# Designing a minibinder for a halobacterial UspA domain

The target is a UspA domain-containing protein from Halobacteria.

Target sequence: MYERILVATDGSSGTEAILDHAIATAEPYDATVTPLYVVDSRVVRSASDRDPDDVREELESAGEDALATAADRLEDAGIDVETERRNGNPEREILSVADDIDADLVVLGSHGKSPREKVAGLGSVSESVVKNADRPVMVTRLPDE

Starting binder sequence: MEPFEELFDNFLSMGYEAVLKIGNIMAVSDPDGTYTLYVNGEEVLFTDDPEEAKEAARKYLEAMEQ

Predicted starting complex, target first:
Amino acid sequence: MYERILVATDGSSGTEAILDHAIATAEPYDATVTPLYVVDSRVVRSASDRDPDDVREELESAGEDALATAADRLEDAGIDVETERRNGNPEREILSVADDIDADLVVLGSHGKSPREKVAGLGSVSESVVKNADRPVMVTRLPDE
Amino acid sequence: MEPFEELFDNFLSMGYEAVLKIGNIMAVSDPDGTYTLYVNGEEVLFTDDPEEAKEAARKYLEAMEQ
């Protein structure tokens, strides 16, 4: 029985497909969906010529917009929504939030490699989550762009 | 309650290019309409029959959780 579904999103164009799957899974069980956005600390640090606080604030604002869009989509579908935002390492924060909310399912997207390399070639975030989660994980491949 | 049936059916309905991980089982759907099943990271099945993939996944999952 699913009571809580965690959906990790980076706000990219693939988020609608991920949300569609989360809605389909949540609706029969009247489950709560929790969209999660992680401000990736590695992206913040990669802007070495910029003030890290300014880069973080830009990513946080983008994340809030992405979470608001996801929440609106879920609420329009009649799904209970609780959004989460974290700063840090995405794979670690996804696993931490899944534990904090006792998620029954984690849903995320991955920019997959060729079909022959999909298992070994998952993006680093989804590979780490799949390997380390103690609960079911569903990954859908996102468009490369 | 064990949600295998509904979760696997949802995975199958996603079409190709999806991954489902349950326990030590990982199922991968691919664009050519095939499915690959891994147990503990090792490939154990490659098929174009979604019902064969589902039944094998159920069998391995039940065996590993005993």

All structures and binding outcomes here are computed predictions, not measurements.

## The first helix and its neighboring strand

Suppose someone swaps L7R and L20Y into the binder. Would that upgrade binding? No, a large downgrade is predicted, so the starting sequence remains the working design. The binder's helix residue Leu7 nestles among the target's Tyr2, Leu105, Pro136 and Met138, while its strand residue Leu20 meets Met138. The variant yields no reliable complex, but burying a charge in that greasy patch is plausibly costly.

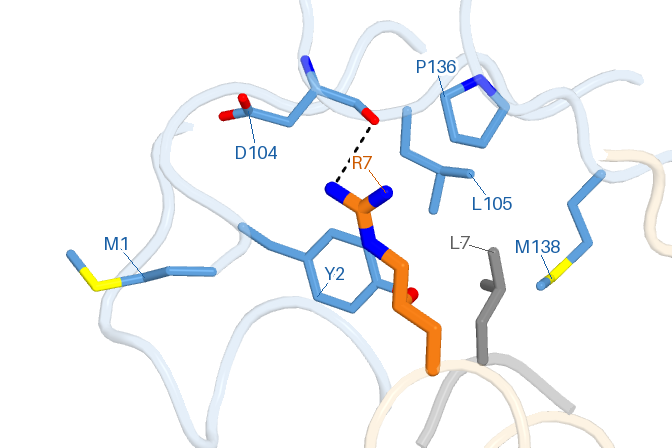
L7R beside the target's Tyr2, Leu105, Pro136 and Met138, with the old side chain gray, the new one orange and target residues blue. Dashes in these pictures mark polar contacts in a single prediction; a bond that most other predictions lack is treated as absent in the text.

Do N10I and V19I weaken binding? No, predicted binding looks unaffected, and neither is adopted. Binder position 10 trades its hydrogen bond to the target's Thr25 for nonpolar contact, perhaps an even exchange. On the binder's first strand, Ile19 keeps valine's contact with target Leu122 and its backbone pairing with Val139.

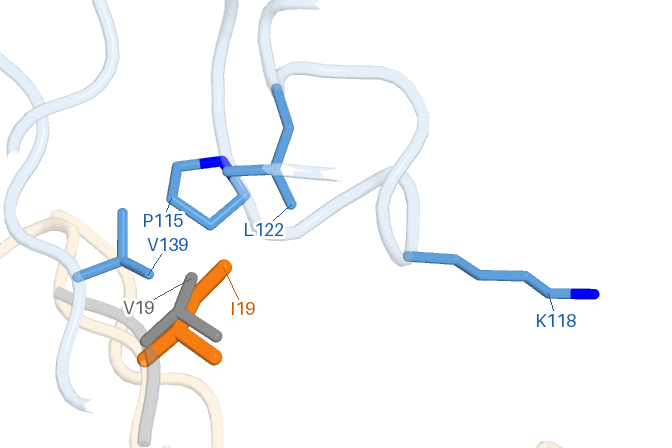
V19I near the target's Leu122 and Val139.

Suppose L7T, L20I and S29R are introduced. What happens to binding? It probably weakens, so they are discarded. Binder Ser29 had no lasting contact to lose, and the new complex is too uncertain to interpret. Threonine, smaller and more polar than leucine, may fill the patch around target Leu105 poorly.

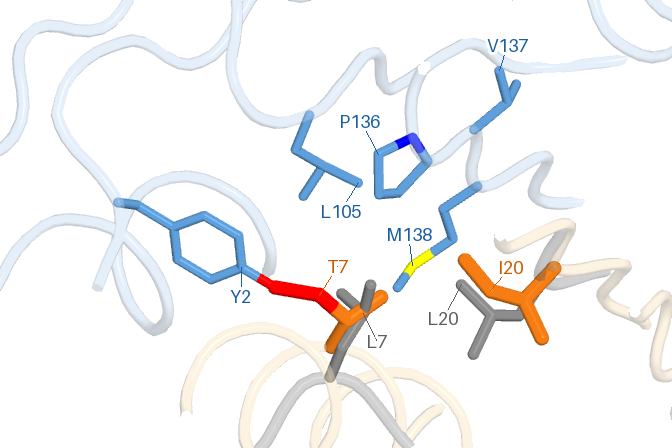
L7T and L20I near the target's Leu105, Pro136 and Met138.

Are N10L, K21W and D30I worth making? Probably not; binding is predicted to fall, and they are left out. Binder Asn10 and Lys21 had donated or shared hydrogen bonds with the target's Thr25 and Val130 backbone, respectively. Leucine cannot replace the first, and rigid tryptophan may not reach the second, though no dependable model emerges to check.

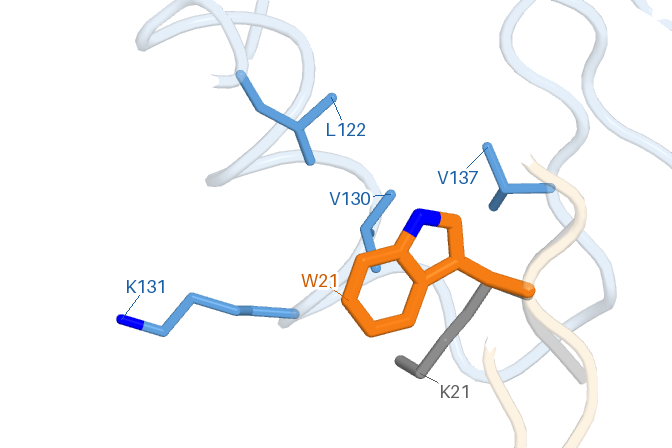
K21W near the target's Val130 and Lys131.

Would you keep or drop a variant with L7F, M26A and Y38F? Drop it; modelled binding suffers. Binder Phe7 reaches target Thr25 but loses Met138, and the whole binder shifts, perhaps to accommodate the ring. On the binder's later strands, Ala26 only grazes target Val119, which Phe38 now contacts.

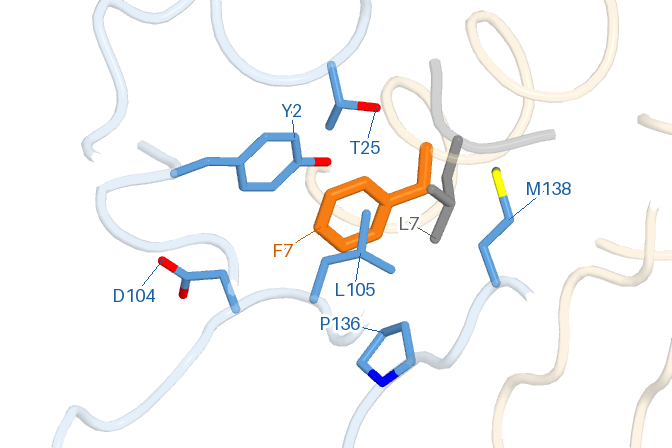
L7F among the target's Thr25, Leu105, Pro136 and Met138.

Could L7V, E17H and L20F weaken the interaction? Yes, that is the prediction, and the working design stands. Binder Val7 seems too short for leucine's pocket, merely brushing target Thr25 and Met138, while Phe20 preserves contact with Met138. Binder His17 replaces a salt bridge to target Arg141 with a hydrogen bond.

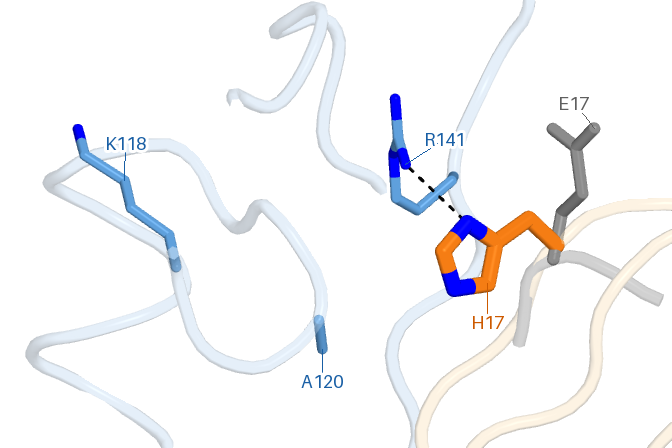
E17H beside the target's Arg141.

## The sheet and the amino terminus

Suppose someone swaps in I22V, M26V and P31M. Is that an upgrade? No, the prediction is more of a wash, and none is kept. Binder position 22 stays marginal to target Pro136, and position 31 stays unengaged. Binder Val26 gives up methionine's contact with target Val119, but Lys21 gains a hydrogen bond to the target's Ala133 backbone, possibly compensating.

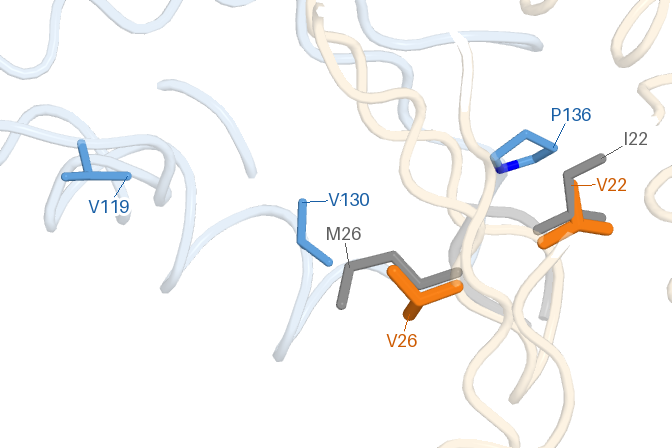
M26V and I22V with the target's Val119, Val130 and Pro136.

Do M1Q, P3F and K21R weaken binding? No, computed binding holds level, and the working design is unchanged. Binder Arg21 keeps lysine's hydrogen bond to the target's Val130 backbone and adds one to Lys131, suggesting that another long donor fits here. At the binder's tip, Gln1 brushes target Tyr2 and Phe3 adds contacts with Tyr29 and Asp104, without evident benefit.

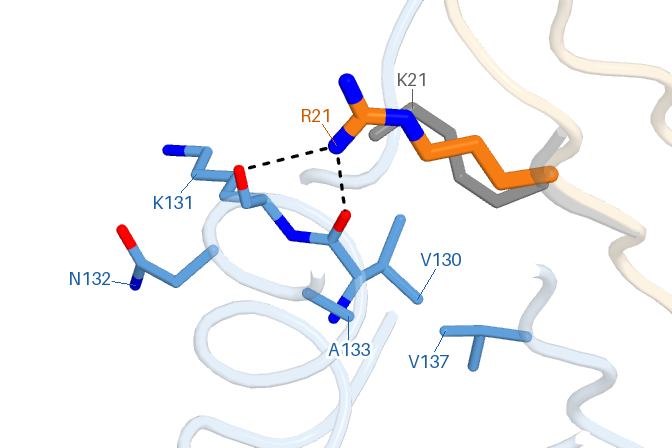
K21R near the target's Val130 and Lys131.

Suppose M14A and D30E are introduced. What happens to binding? Probably very little, according to the prediction, so they are set aside. Shortening the binder's helix residue Met14 removes its packing against the target's His21, Met138 and Thr140. Binder Phe11 now meets Met138, which may soften the loss, while Glu30 makes no consistent contact.

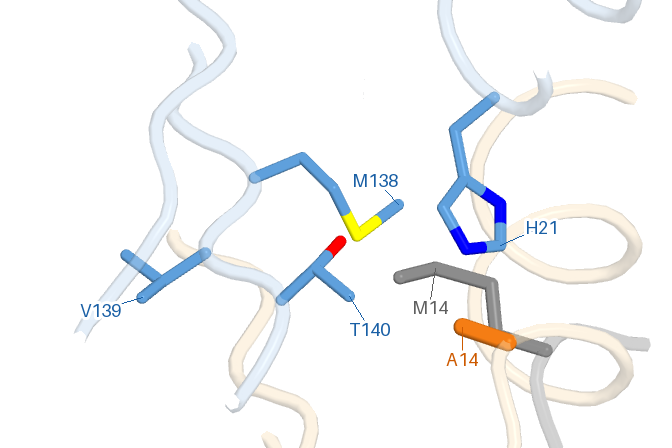
M14A facing the target's His21, Met138 and Thr140.

Are E2M and N10I worth making? Probably, yes. A gain in binding is predicted, and this becomes the working design. Glutamate at binder position 2 had no stable partner, whereas Met2 lies against the target's Tyr2, Thr25 and Leu105. Binder Ile10 rests on target Thr25 and Met138. Since N10I made no difference in an earlier round alongside V19I, methionine's added nonpolar contact is the likelier contributor, though it is never tested alone.

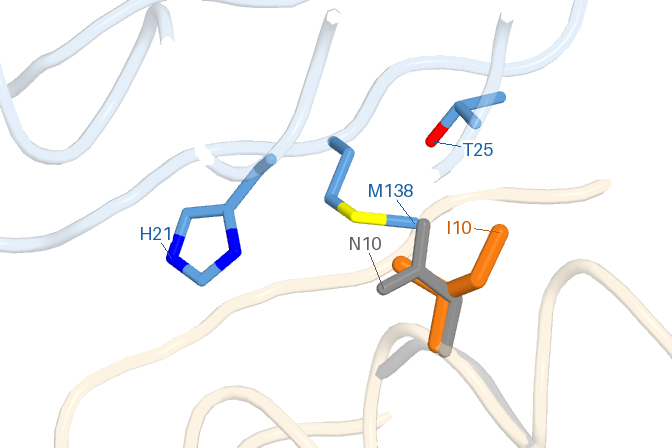
N10I beside the target's Thr25 and Met138.

## The strand edge and the helix face

Would you keep or drop M14L, E17N and E62R? Either way, predicted binding does not shift, and they are not carried forward. Binder Leu14 retains target His21 and Met138 but loses Thr140. Binder Asn17 preserves backbone pairing with target Arg141, which needs no side-chain charge, and Arg62 stays out of the interface.

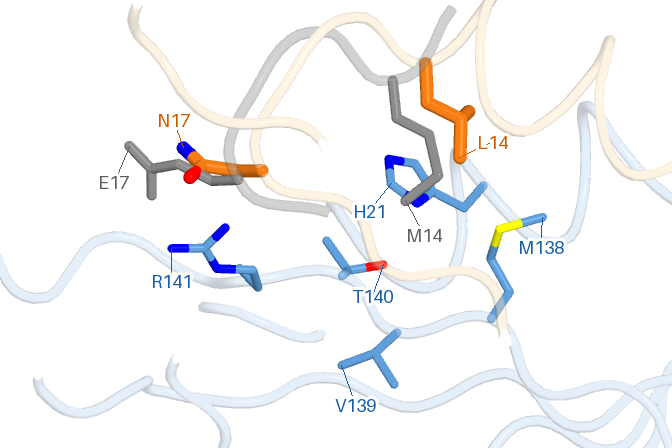
M14L and E17N near the target's His21, Met138 and Arg141.

Could P3I, E17L and S29V weaken the interaction? Yes, the model suggests so, and they are rejected. Binder Ile3 still meets target Tyr2, and Val29 keeps a backbone hydrogen bond to Arg141. Binder Leu17, however, loses its pairing with that arginine, and Ile10 and Met14 leave target Met138. The disrupted strand edge may explain the decline.

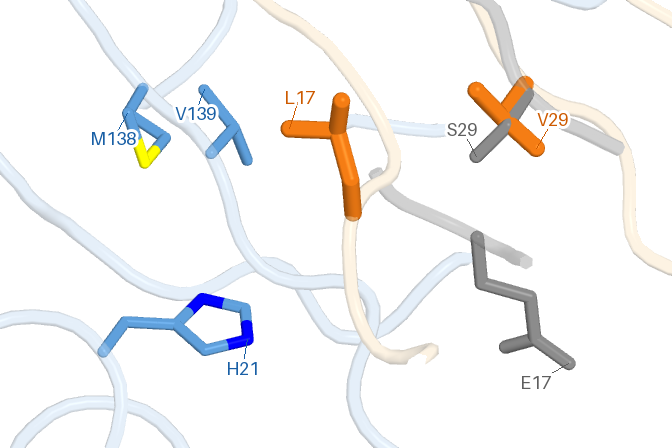
E17L and S29V with the target's His21, Met138 and Val139, the old binder overlaid on the new pose.

Suppose someone swaps in M2V, I10A and K21E. Would binding benefit? No, a steep drop is predicted, and the working design stays. Binder Val2 loses target Thr25 and Leu105, while Ala10 scarcely reaches Thr25 and Met138. Binder Glu21 cannot donate lysine's hydrogen bond to the target's Val130 backbone. All three losses could contribute.

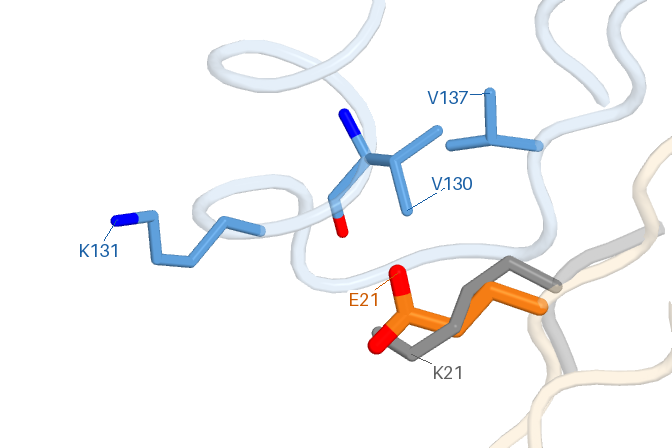
K21E beside the target's Val130, Lys131 and Val137.

Do E17Q, V19A and K21I weaken binding? Yes, in the prediction they do, so none is retained. All three binder positions still pair with the target's backbone. Yet Ala19 loses side-chain contact with target Val139, and Ile21 gains packing on Val137 at the cost of the hydrogen bond to Val130. Strand pairing alone appears insufficient.

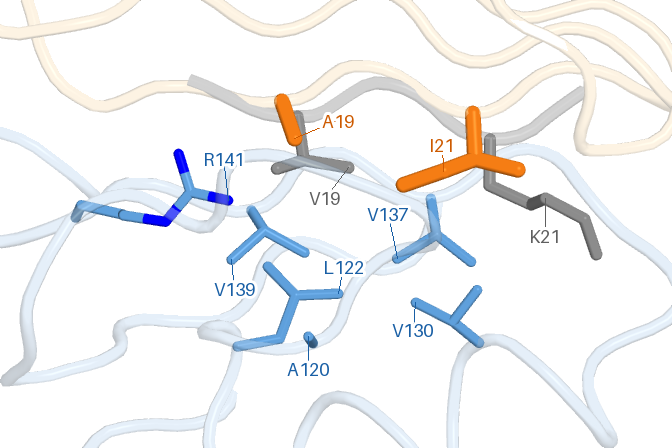
K21I and V19A along the target's Val130, Val137 and Val139.

Suppose E6M, M14L and A18I are introduced. What happens to binding? It is expected to improve, and all three join the working design. Binder Met6 exchanges a hydrogen bond to target Tyr29 for packing against both Pro28 and Tyr29. Where binder Ala18 hardly touched the target, Ile18 reaches His21, Met138 and Thr140, the last of which Leu14 relinquishes. Broader nonpolar coverage probably helps, but credit belongs to the combination.

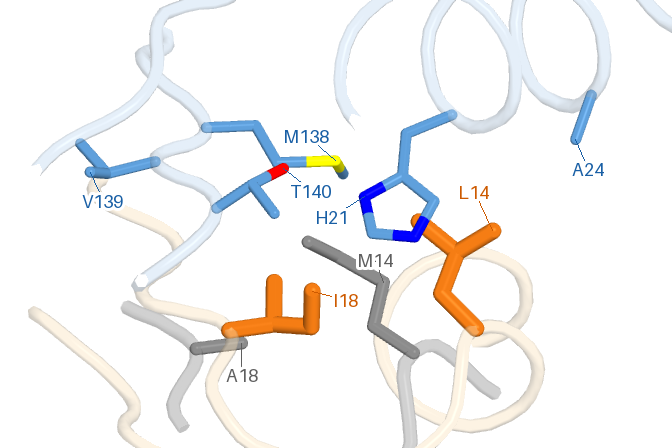
M14L and A18I against the target's His21, Met138 and Thr140.

Are I10V, L14F and E17F worth making? Probably not; predicted binding falls sharply, and they are dropped. Binder Val10 trades target Tyr29 for Met138, while Phe14 leaves Met138 for Asp20, a poor partner for a nonpolar ring. Binder Phe17 keeps its backbone pairing but cannot form the salt bridge to target Arg141.

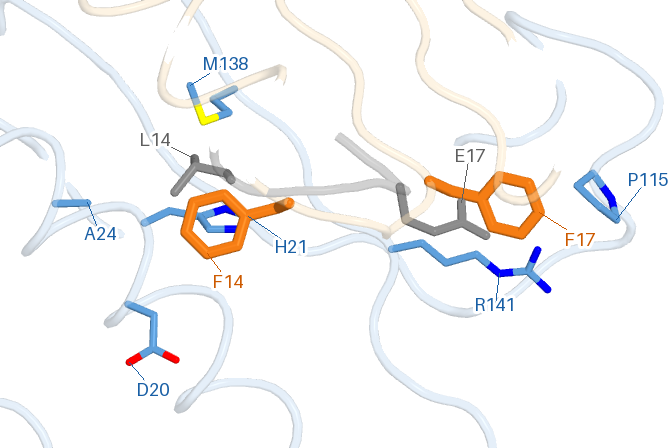
E17F and L14F near the target's Asp20, His21, Met138 and Arg141.

## The two ends of the interface

Would you keep or drop L7F, L14V and D30N? Drop them; modelled binding suffers badly. Binder Phe7 loses leucine's backbone hydrogen bond to target Tyr29, and Met2 loses several contacts, again hinting that the ring crowds this end. The shorter binder Val14 misses target Met138, and neutral Asn30 forfeits the salt bridge that Asp30 makes with Arg141 in the working design.

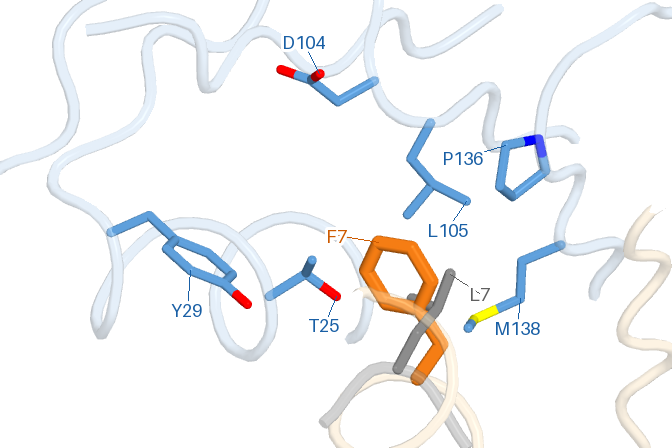
L7F near the target's Tyr29, Leu105 and Pro136.

Could P3L, E17D and K21L weaken the interaction? Yes, weakening is predicted, so the working design stands. Binder Asp17 preserves the salt bridge to target Arg141, but Leu21 cannot hydrogen-bond through its side chain to Val130. Binder Leu3 contacts target Tyr2 instead of Tyr29, and its neighbor Met2 loses Glu3, Ile5 and Tyr29. Either end could be responsible.

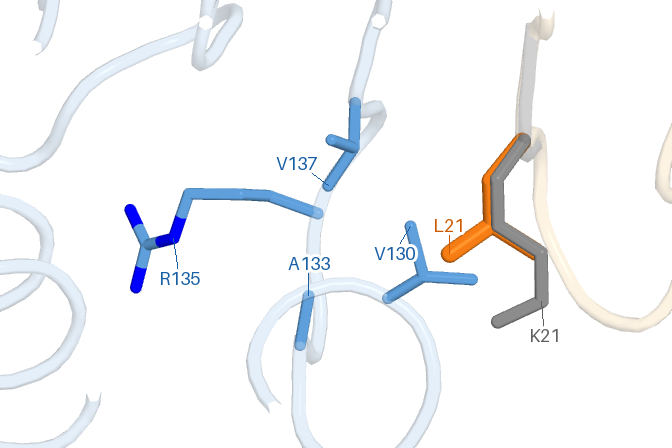
K21L beside the target's Val130 and Val137.

Suppose someone swaps in M1S, E17N and M26I. Is that an upgrade? Yes, a predicted upgrade, and all three are kept. Binder Ser1 adds a backbone hydrogen bond to target Asp104, and Asn17 replaces the salt bridge to Arg141 with a hydrogen bond. Binder Ile26 contacts target Val130 rather than Ala120, while Lys21 gains Ala133 and Val137, and Tyr38 meets Val119. The sheet may sit more snugly, though no single change is isolated.

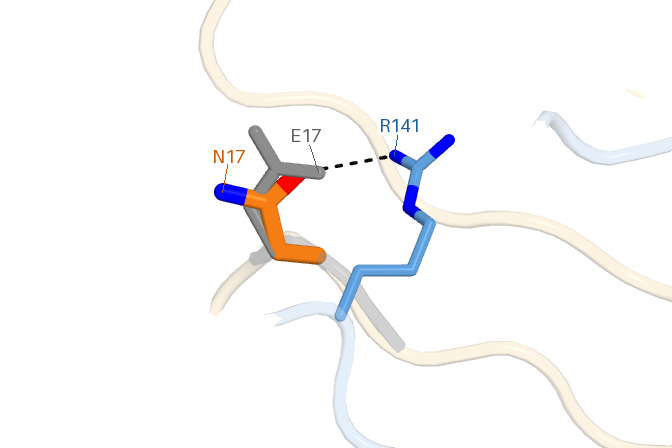
E17N beside the target's Arg141.

## What the target wants

That last round gives the best design overall, with a confidently modelled interface and far better predicted binding than the start.

Final binder sequence: SMPFEMLFDIFLSLGYNIVLKIGNIIAVSDPDGTYTLYVNGEEVLFTDDPEEAKEAARKYLEAMEQ

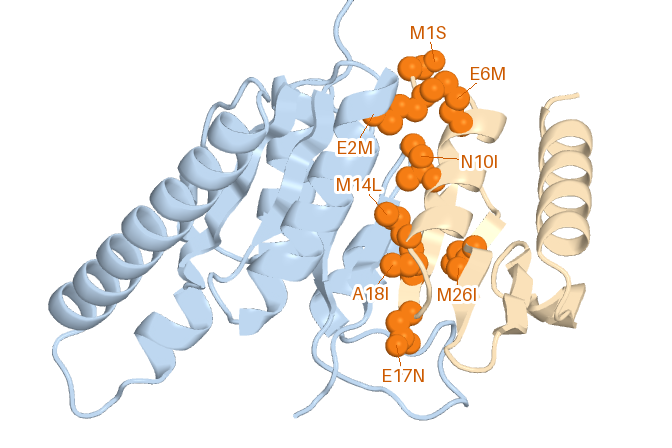
The final complex, with the target pale blue, the binder pale orange and side chains that differ from the start shown as orange spheres.

The predictions favor a nonpolar face along the binder's amino terminus and first helix. Met2 and Leu7 cover the target's Leu105 region, Met6 meets Pro28 and Tyr29, Ile10 meets Thr25, and Leu14 and the strand's Ile18 share Met138.

They also favor backbone pairing of binder positions 17, 19 and 21 with target Arg141, Val139 and Val137. Position 19 suits valine or isoleucine, and position 21 suits lysine or arginine, long donors that reach backbone oxygens around target Val130. Near target Arg141, binder Asn17 provides a hydrogen bond and Asp30 a salt bridge, so position 17 need not be acidic. Binder Ile26, Val28 and Tyr38 add packing against target Val130, Ala120 and Val119.

The predictions disfavor every tested replacement of binder Leu7, acidic or hydrophobic residues at 21, large hydrophobic residues at 17, and shrinking Ile10. Each round combines changes, so these preferences are inferences, best supported where the pattern repeats.